User: What surface does this minibinder cover on its target, the flagellar protein FliS from Sporosarcina?

Target sequence: MNVNRAMKIYKETHASTIPTMEYIILLLKETIKNIRFCQQAASWDEVQATLSKTQDLLFELMASADRSTEEGERLFTFYVYLNQLIVDVQIQKSTDRLTAVEVFAEQLIEAWEEAQQRTRQRNFTSNMV

Starting binder: NKLLIILIPKLMVFAQEGFSDEETKEVFVELVEKYDDDDDDEIDEDEADELYDSVREAMKEVL

Predicted complex (target, then binder):
């Protein structure tokens, strides 16, 4: 599923059609794809356009965080920090800090995929007597 | 330091998704034992608690 279509559906259905973990993993995977493109792009115009799209993904990730808990607030703050790194890249016109964004996004994907796996296992186990 | 880069995101994500502290500690223990190929002793409950608290404090310092 295309990430832009997923974002549109998710917003229109208030997350009733796409499971939240899958949506977040999709956003993060697109973020990494965009960051890798920017590291290899031939022109700054392409980098700038792609970073703007990536900020839209980060804003959606910020909206997904449950800020009622300390850990959810920290997750929100972490997405804000990633956006700040992207803003710094835009100001300095240097892609050096994008490596940090890529590394952090990879760790977030791994964390969400682990949570997804554990949720599936947990549901299977609780259905057994 | 590399371990914290792995564990902090898991702490944040698992808490948001409603995993208990005990479930989260189990995952941390599994990861620590995975990265320590020569340790033939399992991490005990006190060590797991200390690890969890350390990751939580590190999360506050980084973010």
């Amino acid at each position: 599923m295309n990430v832009n279509r997923a974002m549109k559906i998710y917003k229109e259905t208030h997350a009733s059609t796409i499971p939240t973990m899958e949506y977040i993993i999709l956003l993060l995977k697109e973020t990494i794809k965009n960051i890798r493109f920017c590291q290899q792009a031939a022109s700054w115009d392409e980098v700038q356009a792609t970073l703007s799209k990536t900020q839209d993904l980060l804003f959606e990730l910020m909206a997904s965080a449950d800020r009622s808990t300390e850990e959810g607030e920290r997750l929100f703050t972490f997405y804000v920090y990633l956006n700040q790194l992207i803003v710094d890249v835009q100001i300095q016109k240097s892609t050096d800090r994008l490596t940090a964004v890529e590394v952090f996004a990879e760790q977030l994907i791994e964390a969400w995929e682990e949570a997804q796996q554990r949720t599936r296992q947990r549901n299977f186990t609780s259905n057994m007597v | 330091n590399k371990l914290l880069i792995i564990l902090i995101p898991k702490l944040m994500v698992f808490a948001q998704e409603g995993f208990s502290d005990e479930e989260t500690k189990e995952v941390f223990v599994e990861l620590v034992e995975k990265y320590d190929d020569d340790d033939d002793d399992e991490i005990d409950e006190d060590e797991a608690d200390e690890l969890y608290d350390s990751v939580r404090e590190a999360m506050k310092e980084v973010l």

Model: It covers a mostly helical face. The binder's first helix lies across target residues including Leu75, Phe78, Ala111, Trp112 and Ala115. Its second helix meets the target's Arg118 and Arg122, and its third meets Glu70, Glu71 and Arg74. All structures and binding effects here are inferred by computation rather than observed.

User: Binder Phe19, in a loop, rests against target Ala115 and Arg118. How should F19S affect complex formation?

Model: Complex formation is predicted to be strongly disfavoured. The mutant has no reliable bound pose, probably because a small, polar serine cannot cover the surface that the ring does.

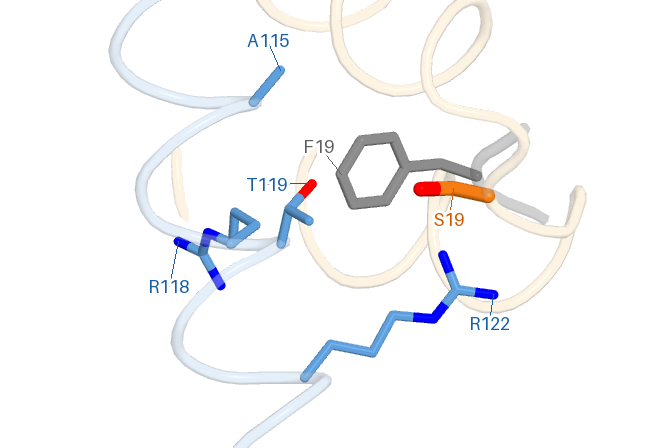
F19S overlaid on the parent's pose near target Ala115, Arg118 and Arg122, with the old side chain gray, the new one orange and target residues blue. In every panel, a dashed line is a polar contact in that particular model; some don't hold up in repeat predictions, and the text doesn't count them.

User: In the binder's first helix, Val13 touches target Ala111 and Trp112, and Phe14 touches Glu114 and Ala115. What happens to affinity with V13P and F14L?

Model: Predicted affinity falls sharply, and no convincing complex emerges. Proline may disrupt the helix, though this pair cannot separate the mutations' effects.

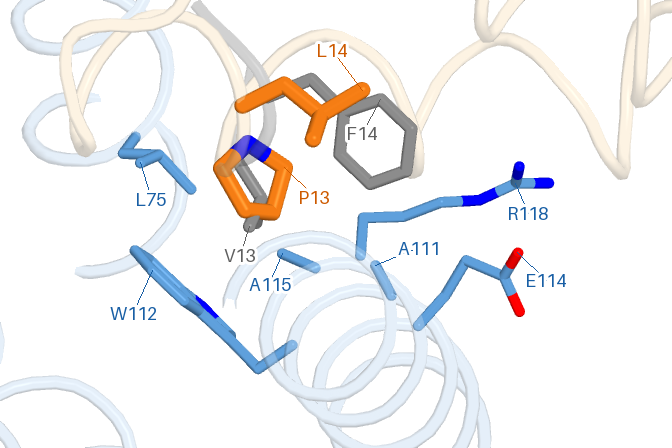
V13P and F14L near target Ala111, Trp112, Glu114 and Ala115.

User: Binder Glu23 forms a salt bridge with target Arg122, and Lys60 leans on target Arg74. Is E23Q with K60Q an upgrade?

Model: No, it's predicted to be a sideways move, so the parent, the best design so far, stays. Gln23 only grazes Arg122, while Gln60 still meets Arg74. Neither binder charge seems essential.

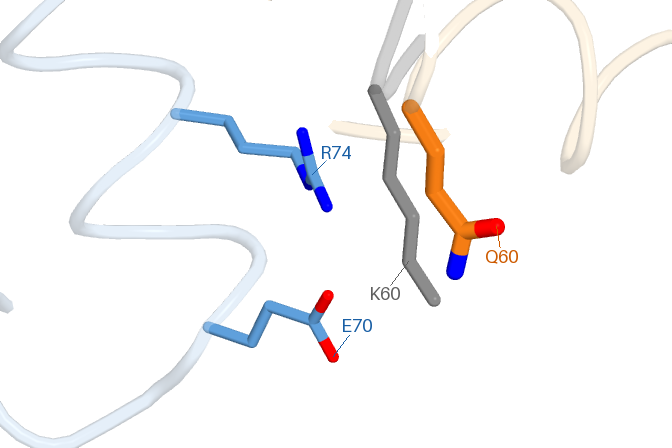
K60Q beside target Glu70 and Arg74.

User: Val27, in the binder's second helix, contacts target Arg118. Tell me whether V27A affects binding.

Model: It seems to: predicted binding improves, and this mutant becomes the parent. Ala27 merely brushes target Glu114 and Arg118, but binder Phe14 now reaches Arg118, and binder Lys10 trades contact with target Ala111 for a salt bridge to Glu114. The smaller side chain may let its neighbours settle closer.

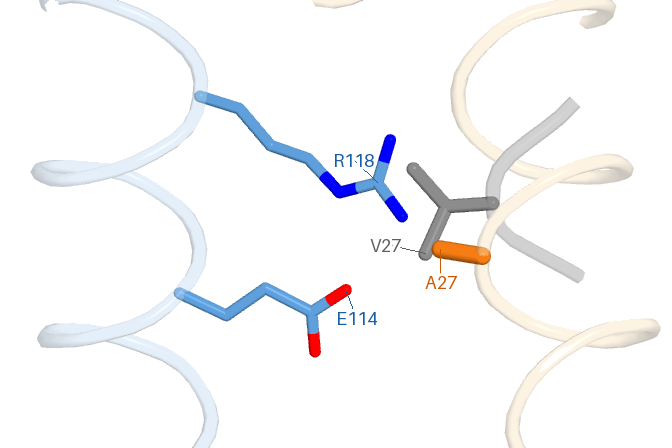
V27A near target Glu114 and Arg118.

User: Met59 and Lys60, in the binder's third helix, both lie against target Arg74. Predict the outcome of M59A with K60I on complex formation.

Model: It is predicted to be heavily disfavoured. Ile60 keeps touching Arg74, but Ala59 has no lasting target contact, and binder Gln16 loses target Gly72. Losing methionine's reach is a plausible cause, although isoleucine could contribute.

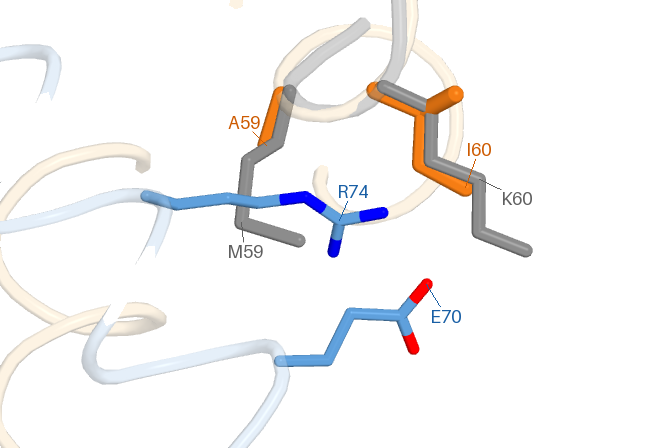
M59A and K60I beside target Glu70 and Arg74.

User: Binder Lys10 pairs with target Glu114, and Phe19 covers target Ala115, Arg118 and Arg122. What do K10G and F19L do to affinity?

Model: Modelled affinity drops steeply, with no dependable pose. Glycine removes the salt bridge and tends to loosen helices, while leucine lacks the flat aromatic face. Either could be responsible.

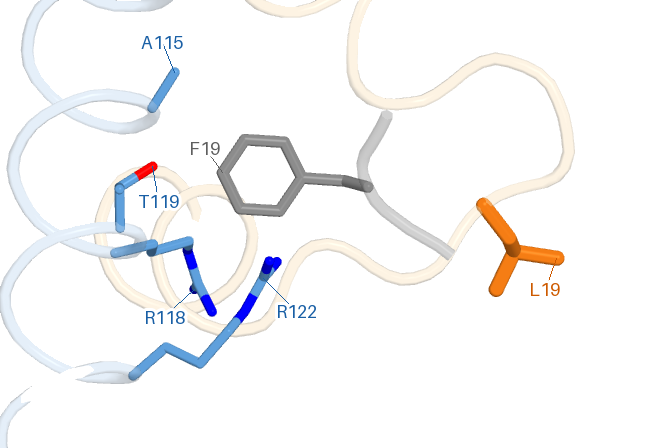
F19L overlaid on the parent's pose near target Ala115, Arg118 and Arg122.

User: Asp46, in the binder's third helix, has no stable contact with the target. Does D46E improve on the parent?

Model: No, the prediction is about level, and the parent stays. Glu46 doesn't engage the target either, so a longer side chain of the same charge probably changes little.

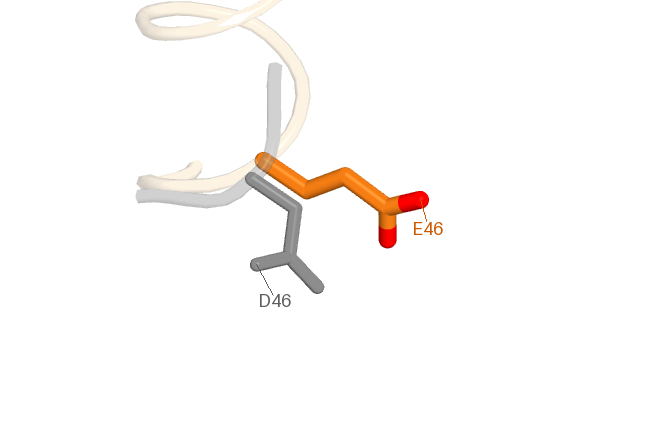
D46E, with no target residue close enough to be drawn.

User: Binder Glu17 sits against target Met21 and Trp112, and Glu23 pairs with target Arg122. Do E17L and E23W affect binding?

Model: They seem to: predicted binding weakens. Leu17 keeps the same partners, and Trp23 touches Arg122 without a salt bridge. Binder Gln16 gains a hydrogen bond to the target's Ser64 backbone, but binder Ile5 and Met12 lose target Phe104 and Phe78, respectively. The first helix may shift, though neither mutation can be singled out.

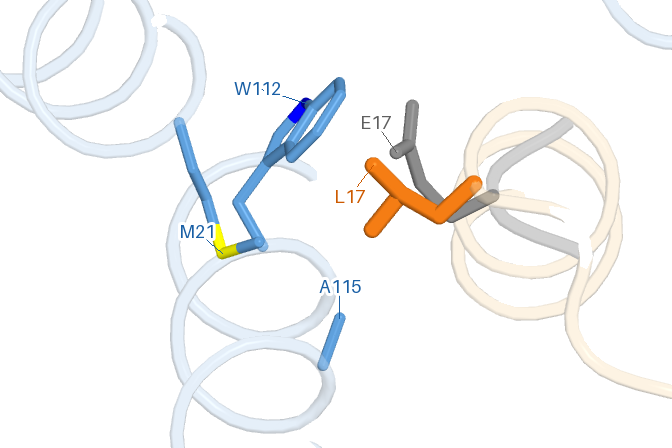
E17L near target Met21, Trp112 and Ala115.

User: Binder Lys10 has that salt bridge to target Glu114. What is the outlook for complex formation with K10D?

Model: Formation is predicted to be strongly disfavoured, and the binder finds no trustworthy placement. Aspartate would put a negative charge near Glu114, likely turning attraction into repulsion.

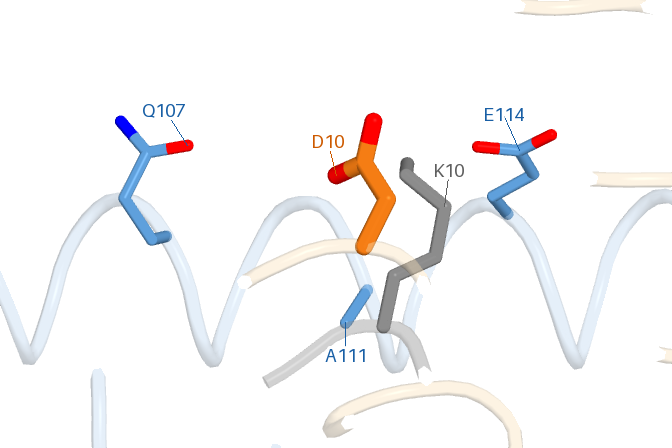
K10D overlaid on the parent's pose near target Gln107, Ala111 and Glu114.

User: Binder Ile5 touches target Phe104, while Phe14 spans target Glu114, Ala115 and Arg118. Where does affinity go with I5T and F14H?

Model: Computed affinity falls a long way, leaving no credible pose. Both replacements make the first helix more polar, which may spoil its hydrophobic contacts, but their shares are unknown.

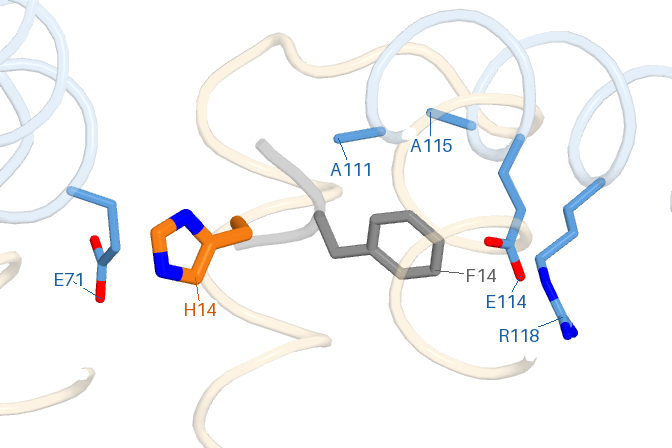
F14H overlaid on the parent's pose near target Glu114, Ala115 and Arg118.

User: Leu63, at the binder's tip, contacts target Arg74 and Phe78. Is L63Q an upgrade?

Model: No, it's a predicted downgrade. Gln63 leaves Phe78 and hardly reaches Arg74, and binder Gln16 loses target Gly72. A polar amide probably suits that aromatic patch less than leucine does.

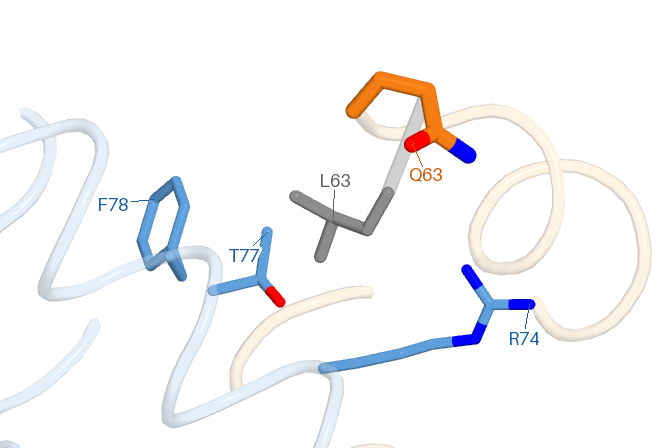
L63Q near target Arg74, Thr77 and Phe78.

User: Binder Val13 nestles among target Leu75, Ala111 and Trp112. Tell me whether V13M changes binding.

Model: It seems to: predicted binding weakens drastically, and no bound arrangement is reliable. Methionine is hydrophobic too, so the likely problem is shape, with a long side chain crowding a space that fits valine.

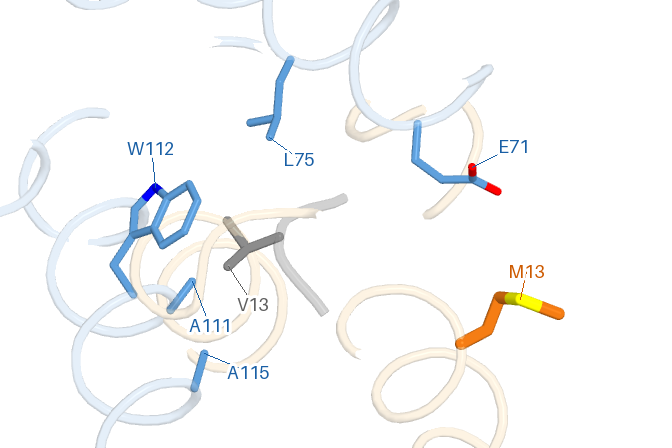
V13M overlaid on the parent's pose among target Leu75, Ala111 and Trp112.

User: Ala15, in the binder's first helix, meets target Glu71. Predict how A15G affects complex formation.

Model: Complex formation is predicted to be favoured, making this the new parent. Gly15 scarcely touches Glu71, but binder Arg56 gains a salt bridge to target Glu70, and binder Met59 gains contact with Glu70 and Glu71. Removing the methyl group may let the third helix approach more closely.

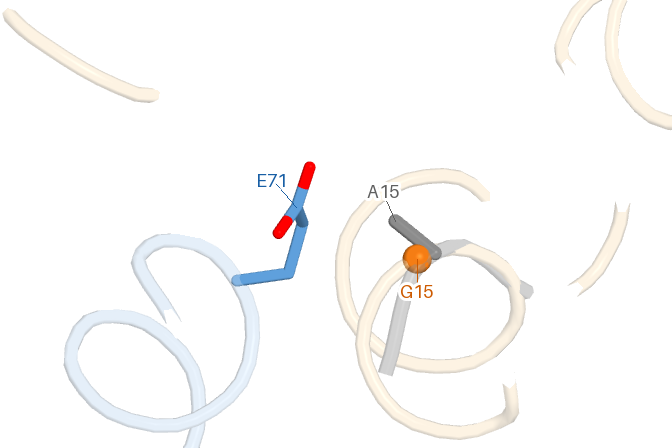
A15G beside target Glu71.

User: Pro9, in the binder's first helix, touches target Gln107, and Val62, near the binder's end, has no persistent contact. What happens to affinity with P9L and V62F?

Model: Predicted affinity rises, and both mutations join the parent. Leu9 reaches target Phe78 and Leu108 as well as Gln107. Phe62 also meets Phe78, and its backbone hydrogen-bonds to target Arg74, while binder Lys60 loses such a bond. Better coverage of this hydrophobic patch probably helps, and replacing proline may steady the helix, but the credit can't be divided.

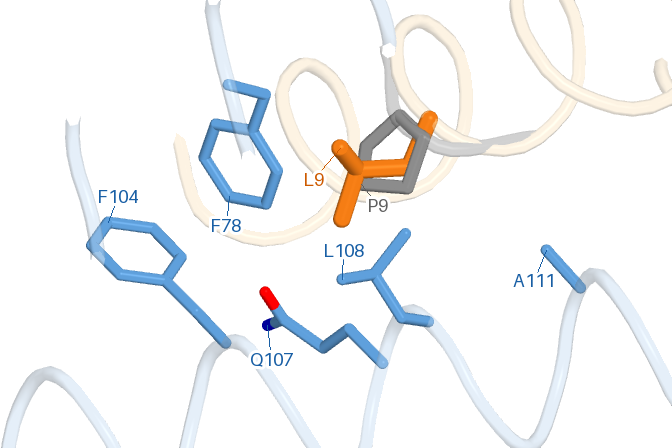
P9L near target Phe78, Gln107 and Leu108.

User: Binder Phe14 still lies across target Glu114, Ala115 and Arg118. Is F14L alone an upgrade?

Model: No, it's expected to bind about equally, so Phe14 stays. Leu14 retains only Ala115, suggesting that hydrophobic contact there is enough. That also points toward proline as the trouble in V13P with F14L, although the parent has since changed.

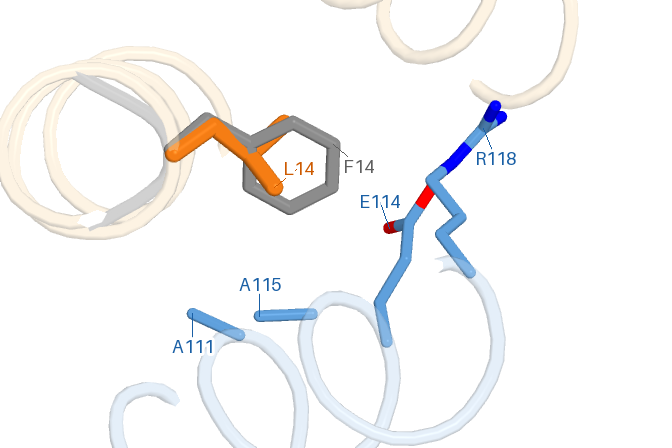
F14L near target Glu114, Ala115 and Arg118.

User: Binder Leu11 just skims target Glu71, and Val13 rests on target Ala111 and Trp112. Does L11I with V13G affect binding?

Model: It seems to: modelled binding is far weaker, without a settled pose. Glycine would leave valine's space empty, which fits the other results at binder position 13, though Ile11 may add to the loss.

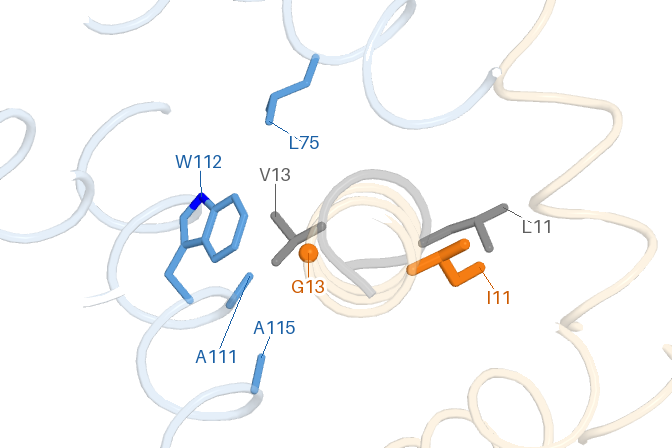
L11I and V13G near target Leu75, Ala111 and Trp112.

User: Asp40, in a binder loop, makes no sustained target contact. What does D40G mean for complex formation?

Model: It is predicted to leave complex formation essentially unaffected, and the parent stays. Gly40 is also clear of the target, and the loop presumably tolerates its flexibility.

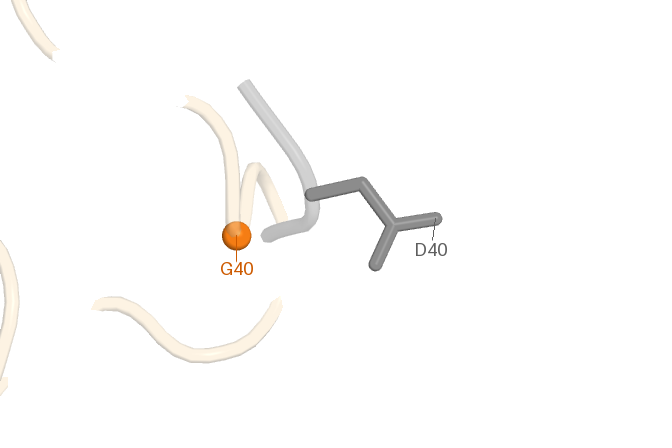
D40G, with no target residue near enough to show.

User: Binder Met59 contacts target Glu70, Glu71 and Arg74, with a backbone hydrogen bond to Arg74, and Lys60 touches Glu70. How does affinity respond to M59S and K60R?

Model: Predicted affinity falls. Ser59 hydrogen-bonds to Arg74 but gives up both glutamates, and Arg60 brings its positive charge against Arg74. Binder Arg56 loses its salt bridges to Glu70 and Glu71, and Phe62 its backbone bond. Both the shortened side chain and the repulsion may contribute.

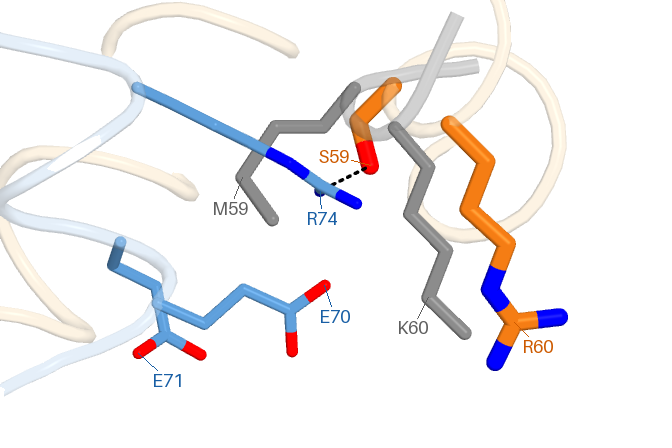
M59S and K60R near target Glu70, Glu71 and Arg74.

User: Ile6, in the binder's first helix, touches target Gln107. Is I6V an upgrade?

Model: No, it's a sideways move in the predictions, so Ile6 stays. Val6 keeps the Gln107 contact, suggesting that the extra carbon adds little.

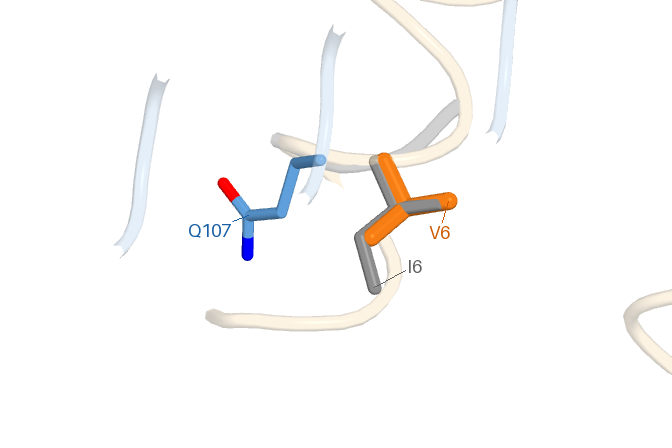
I6V beside target Gln107.

User: Which design is best overall?

Model: The parent carrying P9L, A15G, V27A and V62F. It is predicted to bind far better than the starting design, and its interface is modelled with confidence.

Final binder: NKLLIILILKLMVFGQEGFSDEETKEAFVELVEKYDDDDDDEIDEDEADELYDSVREAMKEFL

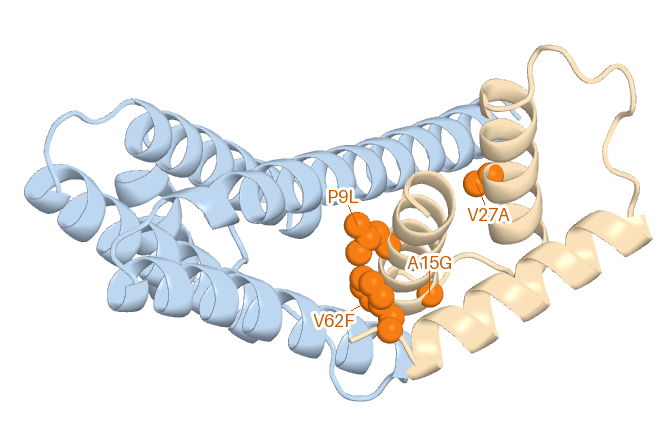
The whole final complex, with the target pale blue, the binder pale orange and the side chains that differ from the start as orange spheres.

User: What does this target want from a binder?

Model: The predictions favor a closely fitted first helix, with compact Val13 against target Ala111 and Trp112, positive Lys10 opposite target Glu114, and phenylalanine or leucine at binder position 14 over target Ala115. In the following loop, they favor aromatic Phe19 against target Ala115 and Arg118.

They also favor hydrophobic cover for target Phe78, supplied by binder Leu9, Met12, Phe62 and Leu63, with Leu9 and Phe62 assessed only together. Small residues at binder positions 15 and 27 seem to let neighbours engage. The best design also keeps binder Arg56 paired with target Glu70 and Glu71, and long Met59 alongside them, though Met59 is never changed alone.

The predictions argue against a negative charge at binder position 10, a longer side chain at 13, serine at 19 and glutamine at 63. Paired mutations give weaker grounds to avoid proline or glycine at 13, added polarity at 5 and 14, and short side chains at 59.